# Side-chain replacements in a nanobody against a bacterial nucleotidyl transferase domain

A helical tyrosine, with a ring for packing and a hydroxyl for hydrogen bonding, stood out among the charged and nonpolar residues of the site studied here. The target was a bacterial polymerase nucleotidyl transferase domain-containing protein, and the binder was a nanobody (VHH).

Target sequence: MDKKEILEAISRQKLYLHEKYHVKNIGVFGSVARDEQTENSDVDVLVEFESPIGFFEFVRMEDFLSGILRKKVDLVSRKALKSAMKDDVLKETIYV

Starting nanobody: QVQLVESGGGLVQSGDSLRLSCTASGRISRILVAGWYRQAPGKRRELVADIFRETDIYYADSVKGRFTISRDNTKDTVYLQMNSLKPEDTAVYYCNALFLRDLEWYWGKGTQVTVSS

The predicted pose of the binder on its target:
């Protein structure tokens, strides 16, 4: 899947993600956002929630996205970004 | 294409039970997610329950302990058993499903559930 296909696949899930997981914003960063991905690259996904979710829900959301994209997804909450990485991640993130 | 058809809705009294069914037909493949949503007049559609990968079940807090979701893969059918119904459960109930082959969400047309006091 190329970047456009990844973004579209996630976009089609937005109602489900919002209703089940309280997702406010979701986007892609890392190698996919920079067009540097290979067939075996993980997909780095940044998420922001409207309200807190539990650890099990976060893991289930990551697993769901991996199933949709048929790739390993590394799901990252915006609130969990360390300050050293935050500016670079936010600058490159492509939101759906 | 894929078609989802709900059945089992109706008018009941508070405390009654109903069982909703949702059957998939057409060019179906393995279901990745199946679930039930509801929409009351003037409200947003809300997720009631779903099943992800046959074992990961979710229930909205408002229905926990009263509603049970299940699926029968041999009949391509998803069920919602609704017990101890309350007037606030009155809504149009929609099933939806995400199919593995095309990764598209499909929706049923909905079935009305009305619970009188």
């Amino acid at each position: 899947m190329d970047k456009k296909e990844i973004l579209e696949a996630i976009s089609r899930q937005k109602l489900y993600l919002h209703e089940k997981y309280h997702v406010k914003n979701i986007g892609v960063f890392g190698s996919v956002a920079r067009d540097e991905q290979t067939e075996n690259s993980d997909v780095d996904v940044l998420v922001e929630f409207e309200s807190p979710i539990g650890f099990f829900e976060f893991v289930r959301m990551e697993d769901f996205l991996s199933g949709i994209l048929r790739k390993k997804v590394d799901l990252v909450s915006r609130k969990a970004l360390k300050s050293a990485m935050k500016d670079d991640v936010l600058k490159e993130t492509i939101y759906v | 294409q894929v078609q989802l058809v709900e059945s089992g809705g109706g008018l009941v009294q508070s405390g009654d039970s109903l069982r909703l069914s949702c059957t998939a037909s057409g060019r179906i493949s393995r279901i990745l997610v199946a679930g039930w949503y509801r929409q009351a007049p003037g409200k947003r559609r809300e997720l009631v329950a779903d099943i992800f990968r046959e074992t990961d079940i979710y229930y909205a807090d408002s229905v926990k302990g009263r509603f049970t979701i299940s699926r029968d893969n041999t009949k391509d059918t998803v069920y919602l058993q609704m017990n101890s119904l309350k007037p606030e459960d009155t809504a149009v109930y929609y099933c939806n499903a995400l199919f593995l082959r095309d990764l598209e969400w499909y929706w049923g047309k909905g079935t009305q559930v009305t619970v009188s006091s």

Residues were numbered sequentially along each chain, without an antibody numbering scheme. All structures and effects on binding described here were predicted by computer, and none was measured. Each design was made from the running best and compared with it, beginning with the starting nanobody, which could not be placed reliably on the target.

Design 1. The replacement L98F put an aromatic ring into the binder's CDR3, at a leucine whose partners were still unknown. The calculation disfavored it, and the starting nanobody remained the running best. The variant had no dependable placement either, so no contacts could explain the result.

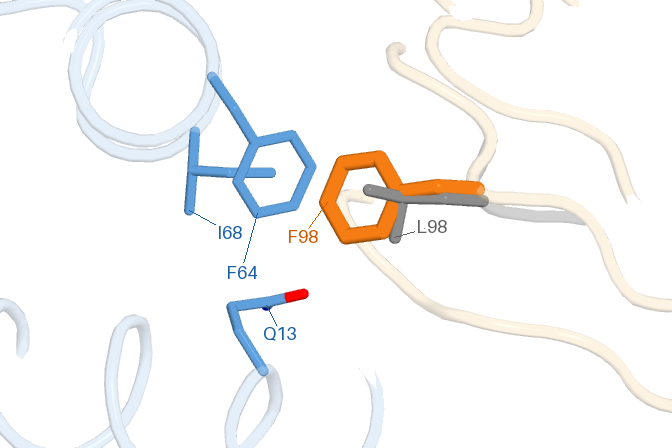
Binder replacement L98F, with the old side chain in gray, the new one in orange, and target residues Q13, F64 and I68 in blue. Here and below, any dashes link polar atoms that lie close in one sampled model; the discussion ignores those that don't recur across predictions.

Design 2. In CDR1, V33P exchanged a valine, also without assignable contacts, for proline. Predicted binding was stronger, and this design became the running best. The nanobody now took a defined position, with its P33 resting against target Y16 and F64. A compact nonpolar residue plausibly suited these two aromatic rings, although that alone did not explain the advantage over valine.

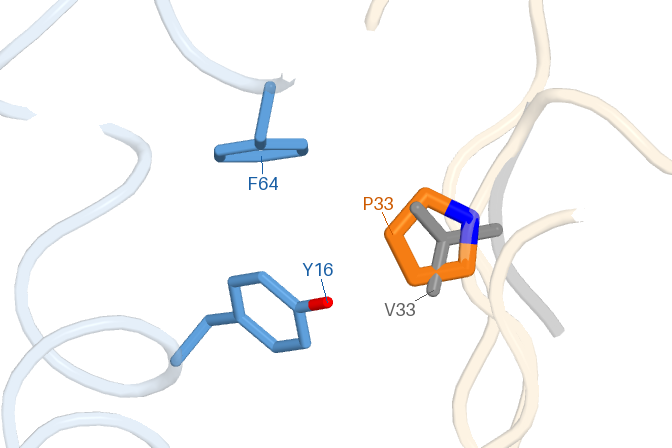
V33P in the binder, shown with target Y16 and F64.

Design 3. D50W placed tryptophan in CDR2, where the aspartate had formed a salt bridge with target K20. The design was far inferior by the score and was discarded. It could no longer be positioned with confidence. The likely cause was the loss of a charge partner for the lysine, the crowding produced by a much larger side chain, or both.

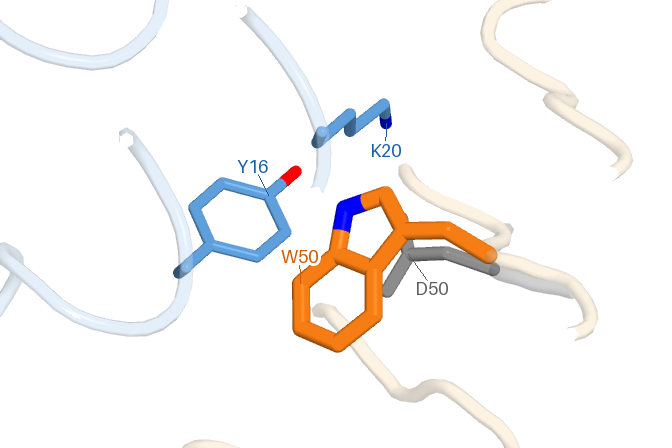
D50W laid onto the earlier design's pose, with target Y16 and K20.

Design 4. F52Y added a hydroxyl to a CDR2 phenylalanine that lay against target F64. The replacement was expected to help and was carried forward. Binder Y52 preserved the ring contact and gained a hydrogen bond to target D63. Tyrosine probably suited a spot where an aromatic residue and an acid were neighbors, since it could engage both.

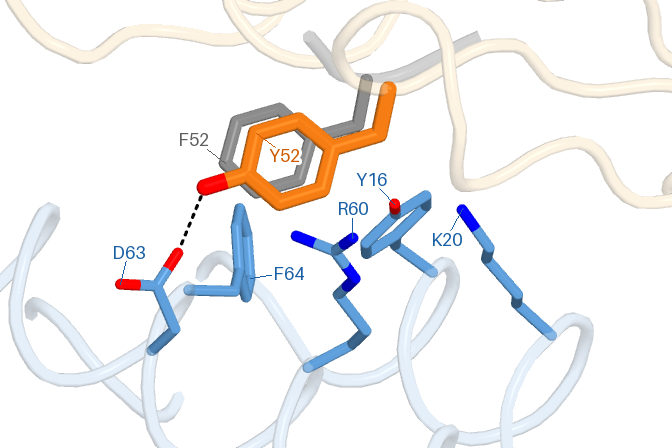
F52Y among target residues Y16, K20, R60, D63 and F64.

Design 5. P33V restored the original valine in CDR1, and Y58G removed a side chain from CDR2. The proline had touched target Y16 and F64, while the tyrosine had leaned on target K20. The calculation favored the pair, and both entered the running best. Binder V33 met the same two rings as proline, so proline was not required for that contact. Binder G58 only grazed K20, and binder D56 lost its salt bridge to K20 and its hydrogen bond to target Y21. These losses did not explain the gain, and neither replacement could be credited alone.

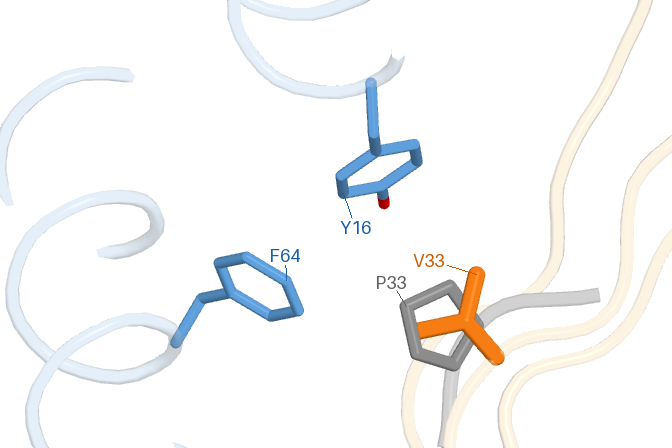
P33V beside target Y16 and F64.

Design 6. I57P in CDR2 was combined with E104L in CDR3. The isoleucine had made no lasting contact with the target, whereas the glutamate had formed a salt bridge with target R12. This design was superior by the score and became the running best. Binder P57 stayed off the target, and L104 lay against R12. An arginine offers a hydrocarbon stalk as well as a charge, so leucine may have been a good substitute for an exposed ion pair. Proline might also have steadied its loop, and the two effects were not separated.

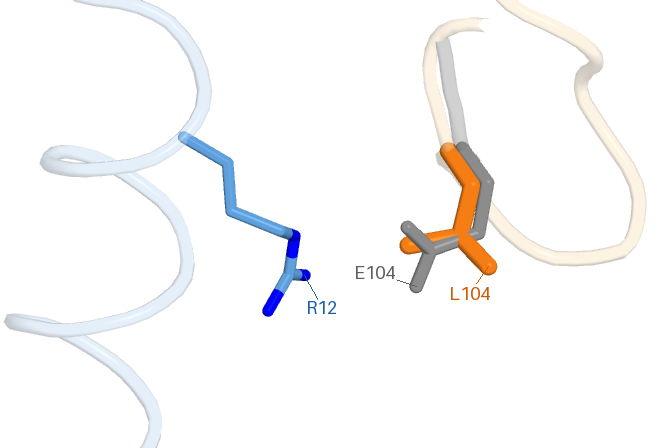
E104L next to target R12.

Design 7. R30E reversed the charge of a CDR1 residue that had no regular partner on the target. Predicted binding was weaker, so the running best kept its arginine. The glutamate found no partner either, but a backbone hydrogen bond from binder L100 to target R70 disappeared. This suggested an indirect effect, perhaps a shift passed from CDR1 to CDR3.

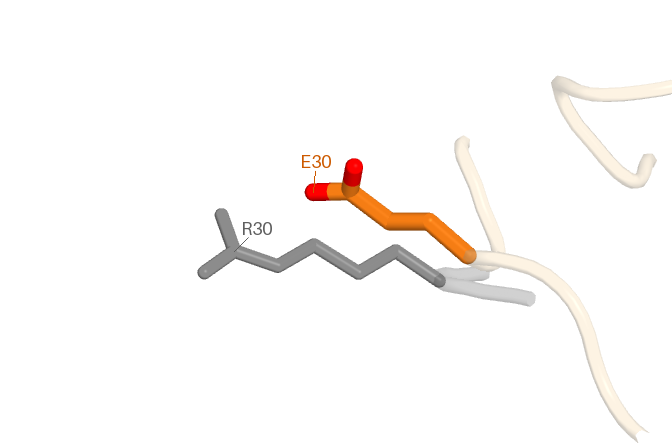
R30E in the binder, with no target residue near enough to be drawn.

Design 8. V33I added one carbon to the CDR1 valine that sat against target Y16 and F64. The change was expected to hurt and was not kept. Isoleucine still reached both rings, but binder D50 lost its packing against Y16, and binder Y52 lost its contacts with target D63 and F64. The space apparently accommodated valine or proline, while a slightly larger residue displaced the neighboring CDR2.

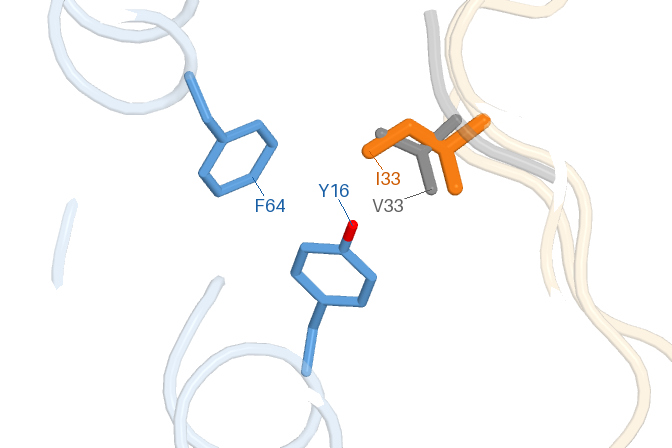
V33I with target residues Y16 and F64.

Design 9. L98S put a small polar residue in place of the CDR3 leucine, which in the running best nestled against target F64 and I68. The calculation strongly disfavored it, and leucine stayed. Serine made no persistent contact, and binder framework residue Y37 came away from target L15. The nonpolar patch probably needed a hydrophobic cover. Since phenylalanine had also fared worse in the starting nanobody, leucine's size and shape seemed to matter as well.

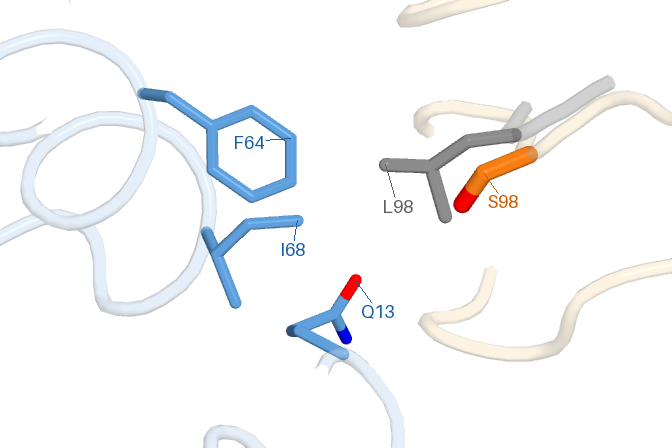
L98S near target Q13, F64 and I68.

Design 10. R101S shortened a CDR3 arginine that only brushed target R70. Predicted binding was essentially unchanged, and the running best stood. Serine had no stable contact with the target. The position appeared peripheral, and removing a positive charge near the target's arginine brought no evident benefit.

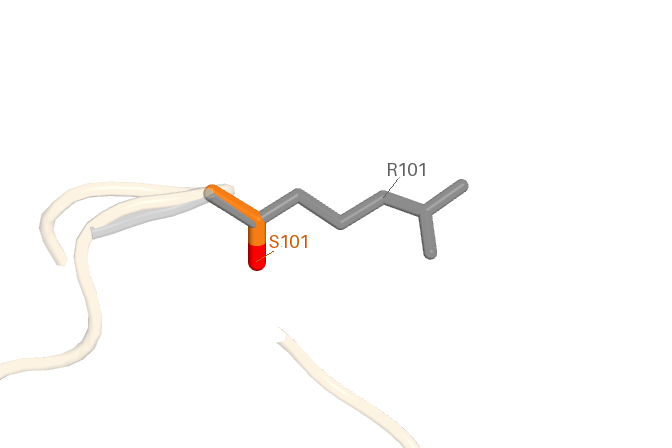
R101S in the binder, with no target residue within drawing distance.

Design 11. R53G removed a CDR2 side chain that had formed a salt bridge with target D63. The two designs were about level by the score, so the replacement was not adopted. Glycine supplied no contact in place of the bridge. That ion pair probably contributed little overall, as is common when water can solvate both charges nearly as well.

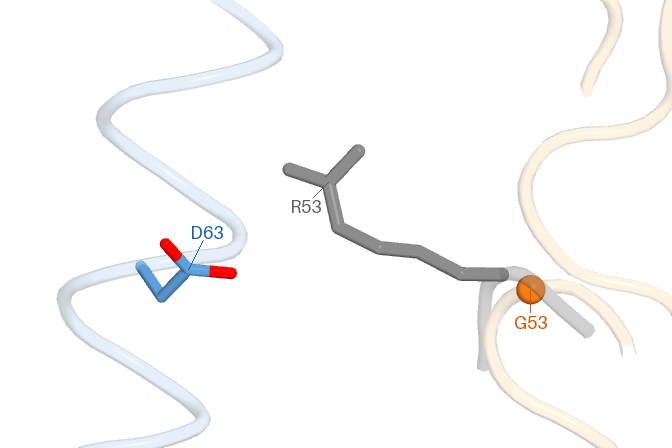
R53G alongside target D63.

Design 12. Y52I in CDR2 was made together with L100E and W105M in CDR3. Binder Y52 had packed against target R60 and F64, with hydrogen bonds to D63 and the backbone of F64. Binder L100 had made a backbone hydrogen bond to target R70, and W105 had hydrogen-bonded to target Q13 while resting on Y16. Predicted binding was much weaker, and all three were dropped. No reliable placement remained. Losing two aromatic residues that combined packing with hydrogen bonding was a plausible cause, but the new glutamate could also have contributed.

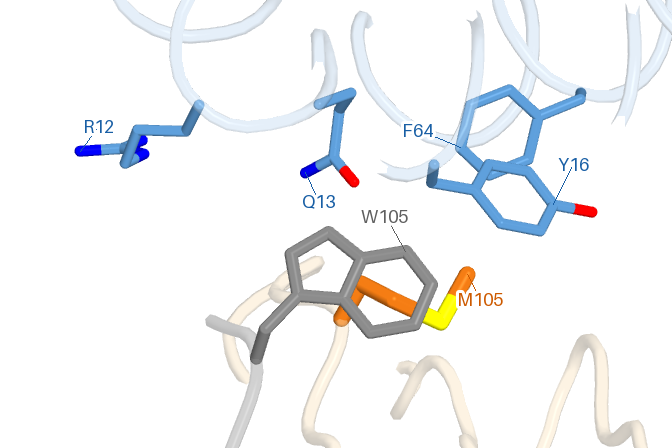
W105M with target R12, Q13, Y16 and F64.

Design 13. R53N in CDR2 accompanied R101W and W105V in CDR3. Of the old binder residues, R53 had paired with target D63, R101 had skimmed R70, and W105 had engaged Q13 and Y16. The combination was heavily disfavored by the calculation and was set aside. Its position on the target was uncertain. Both arginines had proved dispensable when replaced singly, so suspicion fell on the loss of W105, although asparagine and a bulky new tryptophan might have caused problems of their own.

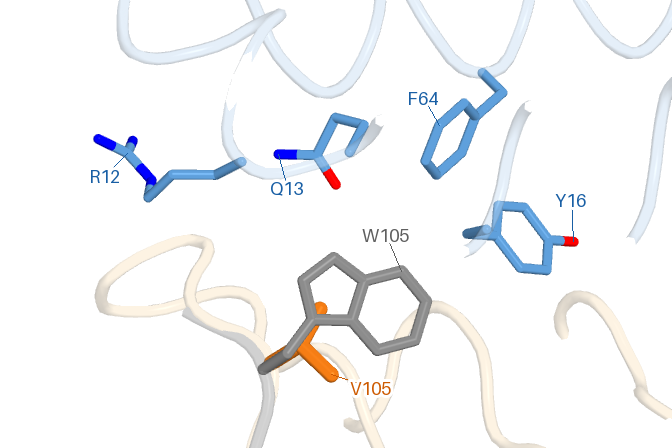
W105V laid onto the earlier design's pose, with target R12, Q13, Y16 and F64.

Design 14. Y52F took a hydroxyl from CDR2, and F99Y added one to CDR3. Binder Y52 had lain against target R60 and F64 and hydrogen-bonded to D63 and the F64 backbone, while F99 had no consistent partner. The design was inferior by the score, leaving the running best unchanged. Binder F52 packed against R60, D63 and F64 without the hydrogen bonds, and Y99 remained off the target. The result agreed with the preference for tyrosine in design 4, though an effect of F99Y could not be excluded.

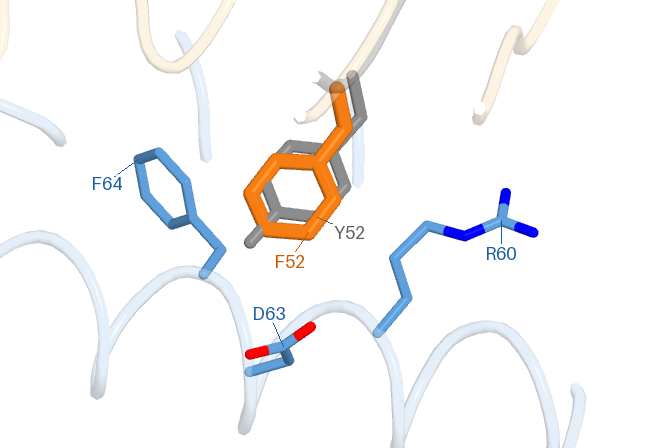
Y52F beside target R60, D63 and F64.

Design 15. I28T introduced a smaller, more polar residue at a CDR1 position with no sustained target contact. The calculation showed no real preference, and isoleucine was retained. Threonine did not engage the target either, as would be expected for a position outside the interface.

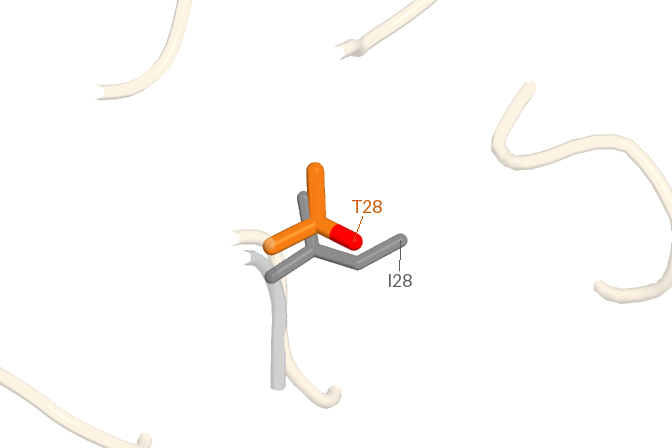
I28T in the binder, with no target residue close enough to show.

Design 16. R30E and L32W in CDR1 were combined with R53G in CDR2. Binder R30 had lacked a steady partner, L32 had only just reached target F64 and I68, and R53 had formed its salt bridge with D63. Predicted binding was stronger, and all three entered the running best. Binder W32 spread across target F64, G67 and I68, while E30 and G53 made no lasting contacts. Binder V33 lost its contact with F64, and Y52 its hydrogen bond to D63. A glycine leaves a shallow hollow on a helix, which a broad indole ring can cover. Because R30E alone had been disfavored and R53G alone neutral, L32W was the likeliest source of the gain, though it was never tested by itself.

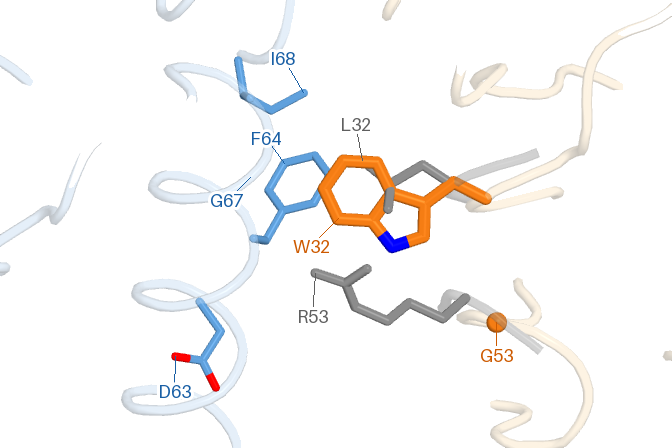
L32W and R53G with target D63, F64, G67 and I68.

Design 16 was the overall best. It was far superior to the starting nanobody by the score and had a confidently predicted interface. It differed from the start by R30E, L32W, F52Y, R53G, I57P, Y58G and E104L.

Final nanobody: QVQLVESGGGLVQSGDSLRLSCTASGRISEIWVAGWYRQAPGKRRELVADIYGETDPGYADSVKGRFTISRDNTKDTVYLQMNSLKPEDTAVYYCNALFLRDLLWYWGKGTQVTVSS

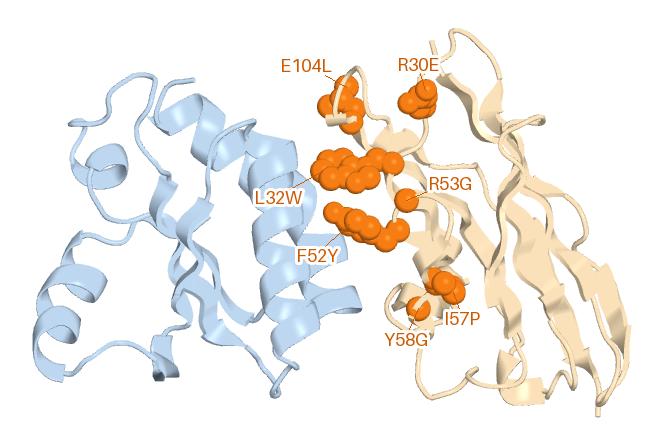
The whole final complex, with the target in pale blue, the binder in pale orange, and side chains that differ from the start as orange spheres.

The predictions favored a binder that covered the target's nonpolar helical patch with well-fitted hydrophobic side chains. Binder W32 lay across target F64, G67 and I68, L98 met F64 and I68, and L103 added a contact with I68. At binder position 52, which packed against target R60 and F64, tyrosine was preferred to phenylalanine, although its hydrogen bond to D63 did not persist in the final design. Around target Y16, the favored arrangement was a compact residue at binder position 33, an aspartate at 50 that hydrogen-bonded to Y16 and paired with K20, and a tryptophan at 105 that also bonded to Q13.

At the edges, binder L104 rested on target R12, and binder D56 paired with target R60. The framework took part too, although its contacts were never tested by replacement: Y37 and W107 covered target L15, R44 formed a salt bridge with target E19, and L47 lay against E19 and K20.

The predictions argued against extra bulk at binder position 33, tryptophan in place of the acid at 50, and either serine or phenylalanine at 98. Both combinations that removed W105 were also strongly disfavored. Binder positions 28, 53 and 101 tolerated the single replacements tried. On the whole, the calculation favored close packing around target Y16, F64 and I68 with the D50 salt bridge to target K20 intact, while the salt bridges from binder positions 53 and 104 could be given up.